Swapping side chains on a nanobody against a MoaD/ThiS family protein

The target is a MoaD/ThiS family protein from a Planctomycetaceae bacterium: MQLKIRYETLLKRAAGVARQSIDVAETQDVRDIVGELASQANNKVRSMLVDAAGNMQPSLLIFVNDCQVNASDSCPLSDGDEITLMSPISGG

The binder starts as this nanobody, numbered sequentially along the chain: EVQLVESGGGLVQAGGSLRLSCAASGSLSSDDILGWYRQAPGKQRVVVASILGDEGAFYSNSVKGRFTISRDNAKNTVYLQMNSLKPEDTAVYYCWLFLASGTEYWGQGTQVTVSS

In silico complex, binder last:
Amino acid sequence: MQLKIRYETLLKRAAGVARQSIDVAETQDVRDIVGELASQANNKVRSMLVDAAGNMQPSLLIFVNDCQVNASDSCPLSDGDEITLMSPISGG
Amino acid sequence: EVQLVESGGGLVQAGGSLRLSCAASGSLSSDDILGWYRQAPGKQRVVVASILGDEGAFYSNSVKGRFTISRDNAKNTVYLQMNSLKPEDTAVYYCWLFLASGTEYWGQGTQVTVSS
């Protein structure tokens, strides 16, 4: 399935782009998607998404089509869904 | 402990305007995100707009171009200017605060009703 990724606020600045697309397996959830994005990202973006242990940062806000999702929730995704990511703090 | 108090909701005709206010009690940081969610009857609560300091406003696609979020840091207050209101904007609007720690606070909600 193809997903649309939208970076907002400080994440948009760190990523250098506002949007990208990602192709993933239909069984992957939001947590899997964030992990995949972190693996591809520059160090600044990665540290805004995950900690050193690979767990999602508590400061990371995630929306799927305007609905906020929690890191601990399993959120099924569909082709064409838009995932918005924002963080109030810079990566370090 | 932070408390959020909304005001400015009410009944308005389609095409009209309202301005919502949310005053935060307690200490806020420029790293905190303030925003608005709404929940229509029988639907899940969805994000409407958010603002981080003076730098970044985010709008859901359904309100972009019609709504404007702003923040007065001296008053610890966030505003939502709602223009060109439509019946589908009818909802309870909640003020929302997201701390850099990941902690959230919610207001009690204010009803906005847009008549056709």
């Amino acid at each position: 399935m193809q997903l649309k990724i939208r970076y907002e606020t400080l994440l948009k600045r760190a990523a250098g782009v506002a949007r990208q697309s990602i192709d993933v397996a239909e069984t992957q959830d939001v947590r899997d998607i964030v992990g995949e994005l972190a693996s591809q990202a520059n160090n600044k973006v990665r540290s805004m998404l995950v900690d050193a242990a690979g767990n999602m940062q508590p400061s990371l806000l995630i929306f799927v089509n305007d609905c906020q999702v929690n890191a601990s929730d399993s959120c099924p995704l569909s082709d064409g869904d838009e995932i918005t990511l924002m963080s109030p703090i810079s990566g370090g | 402990e932070v408390q959020l108090v909304e005001s400015g909701g009410g009944l308005v005709q389609a095409g009209g305007s309202l301005r919502l206010s949310c005053a935060a009690s307690g200490s806020l940081s420029s790293d905190d995100i303030l925003g608005w969610y709404r929940q229509a009857p029988g639907k899940q609560r969805v994000v409407v707009a958010s603002i981080l300091g003076d730098e970044g406003a985010f709008y859901s696609n359904s309100v972009k171009g019609r709504f404007t979020i702003s923040r007065d840091n001296a008053k610890n207050t966030v505003y939502l200017q709602m223009n060109s209101l439509k019946p589908e904007d009818t909802a309870v609007y909640y003020c929302w605060l997201f701390l850099a720690s990941g902690t959230e606070y919610w207001g009690q909600g204010t009803q906005v009703t847009v008549s056709s």

Nothing here is measured: the structures are computed, and every statement about binding rests on a prediction for the modelled interface.

Round 1. What does D31E, in the binder's CDR1, do to the starting design?

Result: Predicted binding is essentially unchanged. D31 only grazes the target's P88, and glutamate does the same. The swap lengthens the side chain by one carbon and keeps its negative charge, without finding a new partner. The starting design remains the current lead.

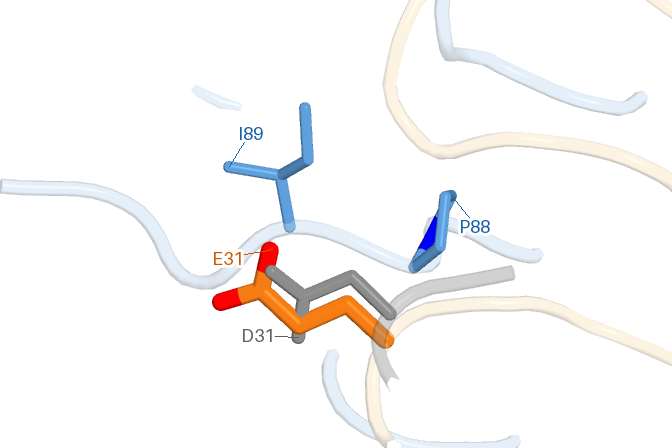
Close-up of D31E, with the old side chain in gray, the new one in orange and the target's P88 and I89 in blue. Here and below, any dashes link polar atoms that lie close in one sampled model; a bond that most other predictions lack is treated as absent in the text.

Round 2. How does the design fare with E104Q in CDR3?

Result: It is more likely to bind, by the model, and E104Q is carried forward in the current lead. Both glutamate and glutamine form a hydrogen bond with the target's Q68, so the contacts alone do not explain the gain. One possibility is that a neutral amide costs less than a charged carboxylate to pull partly out of water. An amide can also both donate and accept hydrogen bonds, which makes it an adaptable partner for another glutamine.

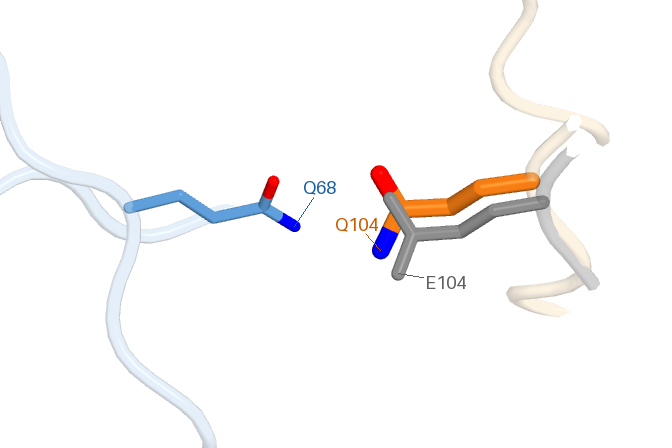
Close-up of E104Q with the target's Q68.

Round 3. What happens with A100R, also in CDR3?

Result: The variant ranks level with the current lead and is set aside. The binder's alanine lies lightly against the target's S59, P88 and I89, whereas arginine packs against I89. Its long hydrocarbon stem can suit an isoleucine, but its charged tip gains no salt bridge, which may be why the closer contact brings no benefit.

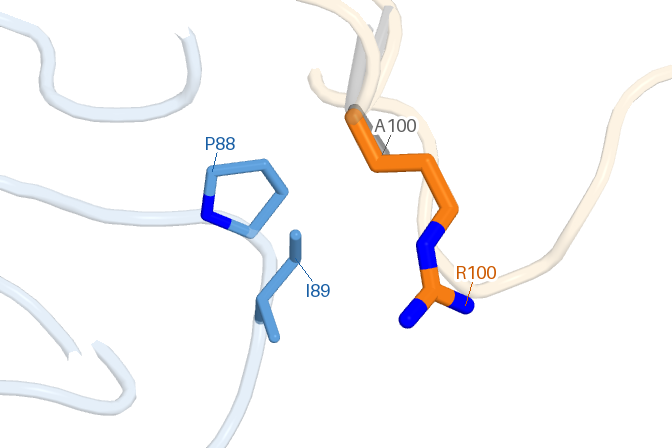
Close-up of A100R with the target's P88 and I89.

Round 4. And what about A100S at the same position?

Result: The modelled interaction stays about as strong, so alanine stays. Serine brushes the same three target residues, S59, P88 and I89, and its hydroxyl adds no hydrogen bond to them. With small, polar and long charged side chains all faring alike, binder position 100 appears to be a tolerant spot at the rim.

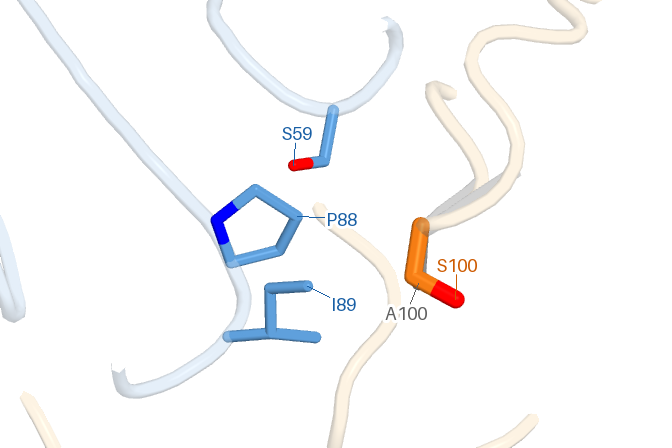
Close-up of A100S with the target's S59, P88 and I89.

Round 5. How does the model respond to S50D in CDR2?

Result: Predicted binding is sharply reduced, and the swap is dropped. The binder's S50 makes only faint contact with the target's M86. With aspartate, the model cannot place the nanobody on the target with confidence, so there are no reliable new contacts to compare. A plausible reading is that a larger, charged group is poorly accommodated beside a hydrophobic methionine, where it would lose water without gaining a partner.

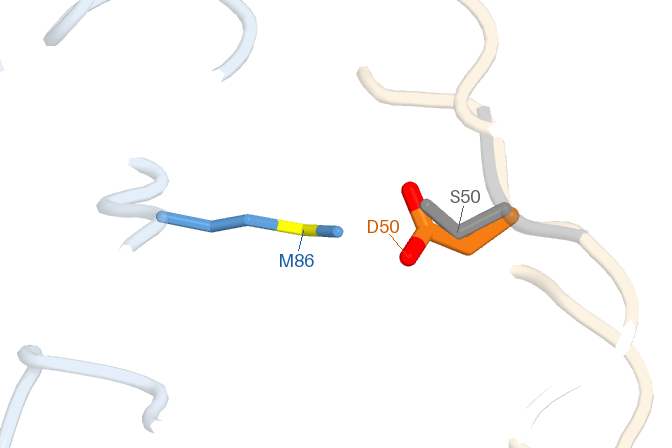
Close-up of S50D, with the variant laid onto the earlier design's pose beside the target's M86.

Round 6. What is the effect of S101R in CDR3?

Result: The design is about as likely to bind as before, by the model, and the current lead stands. Serine and arginine both just skim the target's P58. So large a change in size and charge passing almost unnoticed suggests that this side chain faces mostly solvent.

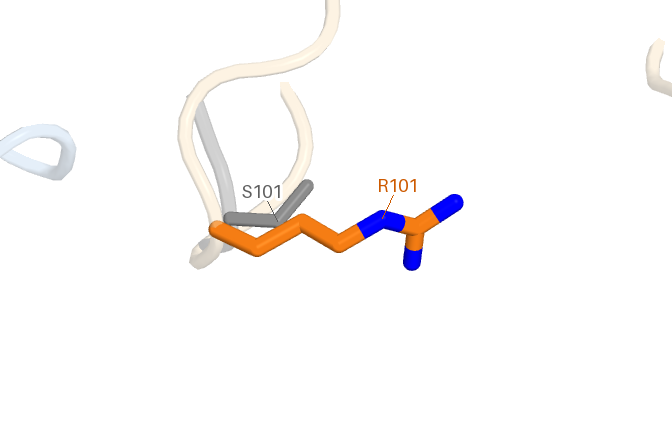
Close-up of S101R, with no target residue near enough to be drawn.

Round 7. Where does F58G, in CDR2, leave the design?

Result: The modelled interaction gets weaker, and phenylalanine is retained. The binder's F58 rests against four target residues: R6, T84 and M86 on the strands, and E8 in a loop. A broad ring can cover methionine and the hydrocarbon parts of polar side chains at once. Glycine has no side chain and keeps only a trace of contact with E8. The binder's S50 now packs against the target's M86, but this apparently does not make up for the missing ring.

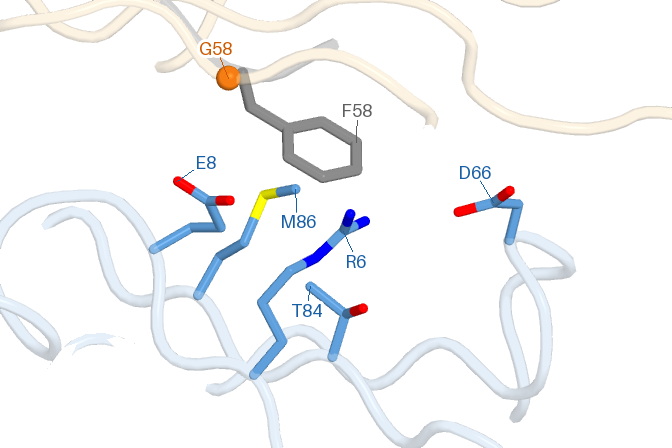
Close-up of F58G with the target's R6, E8, D66, T84 and M86.

Round 8. What follows from F98L in CDR3?

Result: This swap is predicted to diminish binding greatly and is not kept. The binder's F98 nestles against the target's S59, L61 and P88. Leucine still meets L61 and P88 but loses S59, and the binder's L52 also loses its packing against P88. Since leucine is hydrophobic too, the site probably needs the reach and flat face of an aromatic ring, a shape that pairs well with proline.

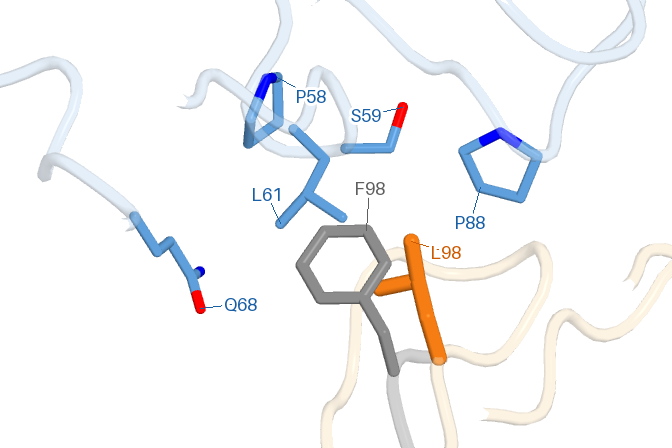
Close-up of F98L with the target's P58, S59, L61, Q68 and P88.

Round 9. How does Y59L, in CDR2, compare with the current lead?

Result: The two rank about the same, and tyrosine stays. Binder residue 59 forms a hydrogen bond to the target's R6 through its backbone, which leucine supplies equally well. That likely explains why the side chain matters so little. The binder's E55 stops packing against the target's L10, at no evident cost.

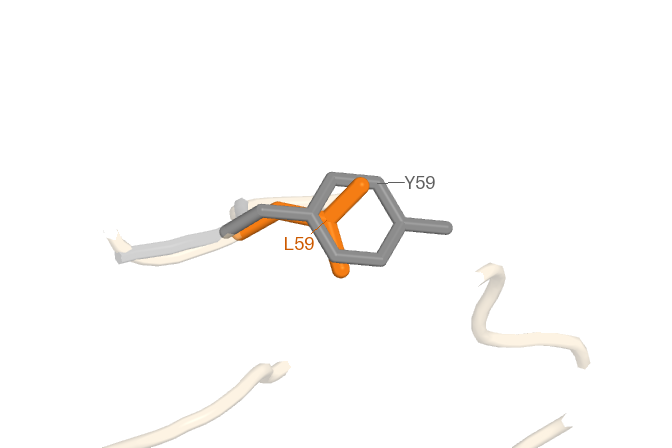
Close-up of Y59L, with no target residue within drawing range.

Round 10. What does F98T do in CDR3?

Result: The design is far less likely to bind, by the model, so F98 remains. Of the ring's three target partners, S59, L61 and P88, threonine holds only L61. The binder's I33 gains packing against that same leucine, while the binder's N61 loses a hydrogen bond to the target's R6. Short and partly polar, threonine seems unable to cover the surface that the ring spans.

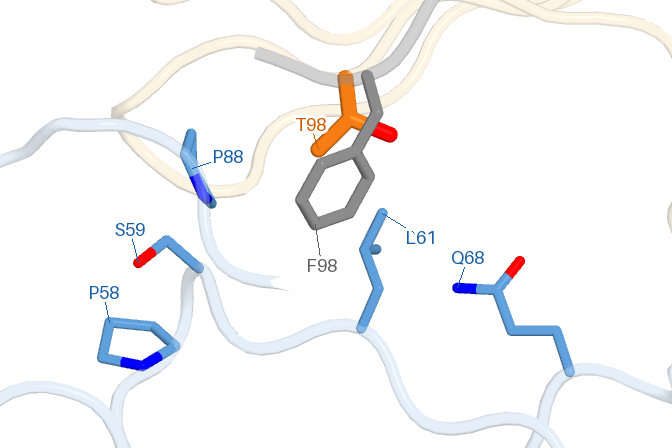
Close-up of F98T with the target's P58, S59, L61, Q68 and P88.

Round 11. What comes of G56Y in CDR2?

Result: Predicted binding is improved, and G56Y joins E104Q in the current lead. Glycine has no consistent contact with the target. Tyrosine lays its ring against the target's T9 and L10 and forms a hydrogen bond with R13. Meanwhile, the binder's neighboring E55 gives up both its packing against L10 and its salt bridge with R13. Tyrosine therefore takes over this patch, and probably suits it better because it combines a broad nonpolar surface for the leucine with a polar group for the arginine.

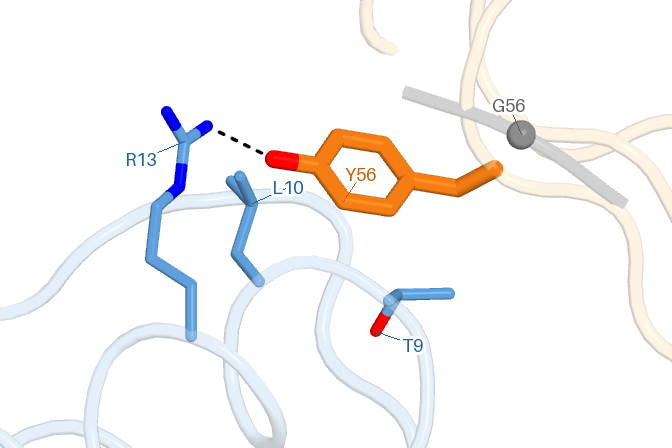
Close-up of G56Y with the target's T9, L10 and R13.

Round 12. What does the model make of D32S in CDR1?

Result: The variant ranks higher and becomes the current lead, now carrying E104Q+G56Y+D32S. Aspartate has no lasting contact with the target, and serine only brushes the target's P88. The clearer change is next door, where the binder's D31 now packs against the target's I89. The benefit may thus be indirect, with a smaller, uncharged residue letting CDR1 settle closer to this hydrophobic stretch of the target.

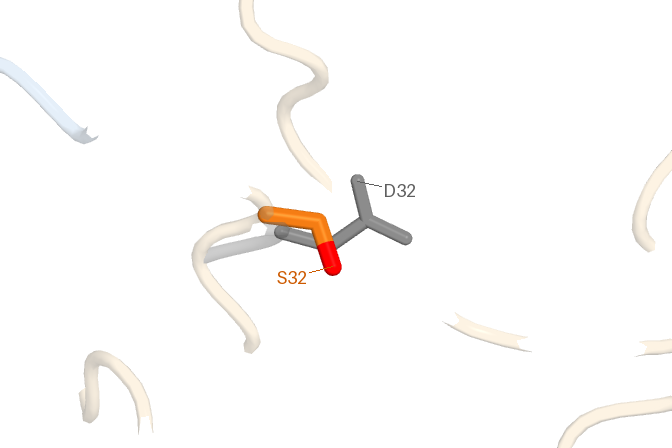
Close-up of D32S, with no target residue lying close enough to be shown.

Round 13. How does E55D play out in CDR2?

Result: Predicted binding holds steady, and the swap is not adopted. With Y56 in place, the binder's E55 no longer has a regular target partner, and the shorter aspartate has none either. A potentially repulsive approach between the binder's K64 and the target's R6, both positive, disappears without a noticeable benefit.

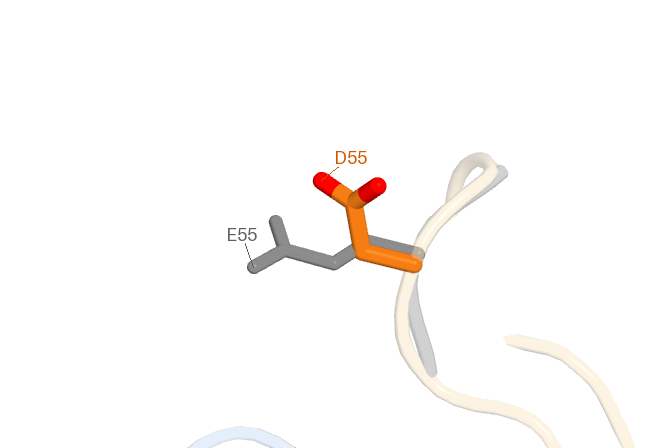
Close-up of E55D, with no target residue near enough to appear.

Round 14. What happens when CDR2 takes A57P?

Result: The modelled interaction is much the same, leaving the current lead in place. Alanine and proline each make only glancing contact with the target's E8. Proline restricts the backbone and removes its hydrogen bond donor, so the loop apparently tolerates both changes here without profiting from them.

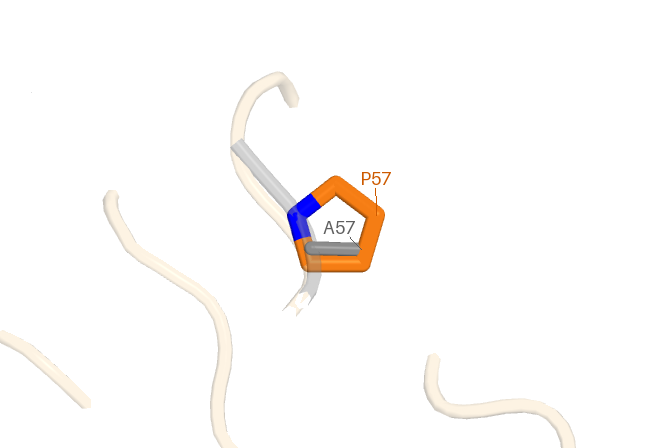
Close-up of A57P, with no target residue close enough to be drawn.

Round 15. How does F98L fare now that the current lead also carries G56Y+D32S?

Result: It again ranks far lower and is discarded. As before, leucine keeps the target's L61 and P88 but loses S59. This time the binder's D31 and A100 both lose their packing against the target's I89. The gains in CDR1 and CDR2 do not rescue the swap, and the ring may help to seat neighboring binder residues as well as making its own contacts.

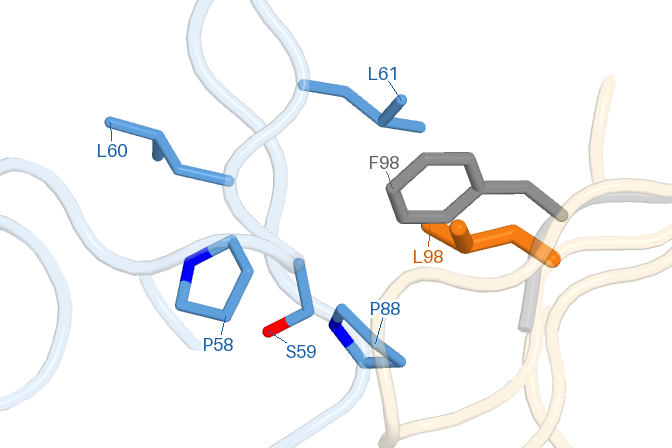
Close-up of F98L with the target's P58, S59, L60, L61 and P88.

Round 16. And what of F98W at this position?

Result: Predicted binding is effectively unchanged, so phenylalanine is kept. Tryptophan preserves the packing against the target's S59, L61 and P88 and adds a hydrogen bond to the backbone of S59. The binder's A100 also gains a backbone-to-backbone hydrogen bond with that serine. These extra bonds bring no clear advantage, perhaps because they replace bonds to water. Across the variants at position 98, the common requirement appears to be an aromatic ring that spans all three target residues.

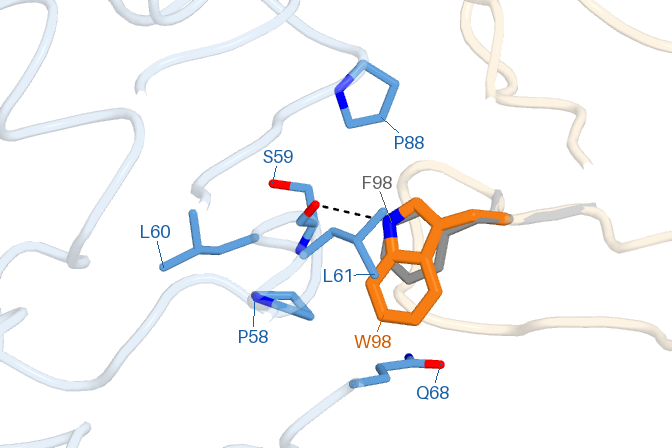
Close-up of F98W with the target's P58, S59, L60, L61, Q68 and P88.

Round 17. What is the outcome of F58P in CDR2?

Result: The design is less likely to bind, by the model, and F58 stays. Proline packs against the target's E8 but leaves R6, T84 and M86. The binder's Y56 also loses its packing against the target's L10 and its hydrogen bond to R13, and the binder's N61 loses its bond to the target's R6. Proline may distort the local backbone, but since glycine also ranks lower, the simplest shared explanation is the loss of the large ring.

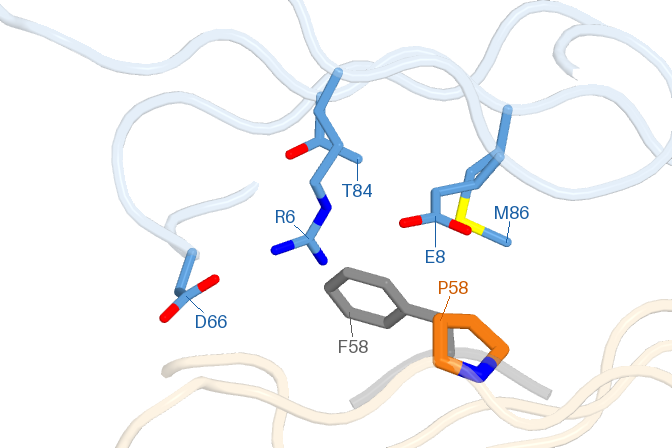
Close-up of F58P with the target's R6, E8, D66, T84 and M86.

Round 18. What does W96M do at the base of CDR3?

Result: The variant ranks alongside the current lead and does not replace it. Tryptophan packs against the target's L61, while methionine only grazes L61 and Q68. The binder's I33 picks up packing against the target's L61, and its F98 against the target's L60. Further away, the binder's F58 loses the target's T84, its N61 loses the hydrogen bond to the target's R6, and its K64 no longer lies close to that arginine. These shifts may roughly cancel, with neighbors covering for the missing ring.

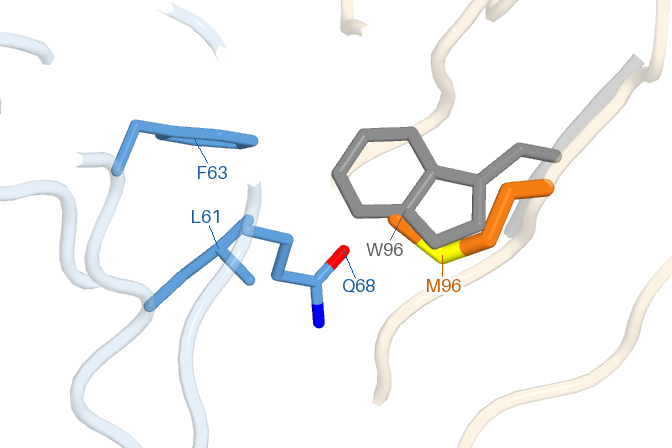
Close-up of W96M with the target's L61, F63 and Q68.

The best design overall carries D32S+G56Y+E104Q. It ranks far higher than the starting nanobody, and its interface is predicted with confidence. Its sequence is: EVQLVESGGGLVQAGGSLRLSCAASGSLSSDSILGWYRQAPGKQRVVVASILGDEYAFYSNSVKGRFTISRDNAKNTVYLQMNSLKPEDTAVYYCWLFLASGTQYWGQGTQVTVSS

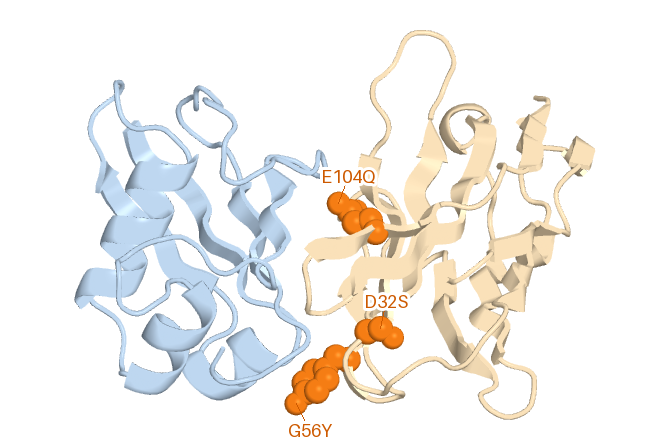
The whole final complex, with the target in pale blue, the binder in pale orange and the side chains that differ from the start as orange spheres.

For this target, the predictions favor aromatic side chains at three binder positions. Position 98 needs a ring across the target's S59, L61 and P88, with phenylalanine and tryptophan serving about equally. Position 58 favors phenylalanine over the target's R6, E8, T84 and M86. Position 56 favors tyrosine, which covers the target's T9 and L10 and bonds to R13. Around them, neutral polar residues are preferred to the original acids at two positions: glutamine at 104, facing the target's Q68, and serine at 32, near its P88.

Other binder residues support the modelled interface but are untested by swaps. I33 and L52 lie against the target's P88. In the framework, Y37, Q44, V46 and V47 meet the target's F63 and its D66 to Q68 loop, including a backbone pairing between V47 and D66, and N61 bonds to the target's R6 and E82. Binder positions 31, 55, 57, 59, 96, 100 and 101 accept the swaps tried with no clear predicted gain or loss. The changes to avoid, by the model, are trading the ring at 98 or 58 for a smaller, nonaromatic residue and replacing the small, neutral serine at 50 with aspartate beside the target's M86.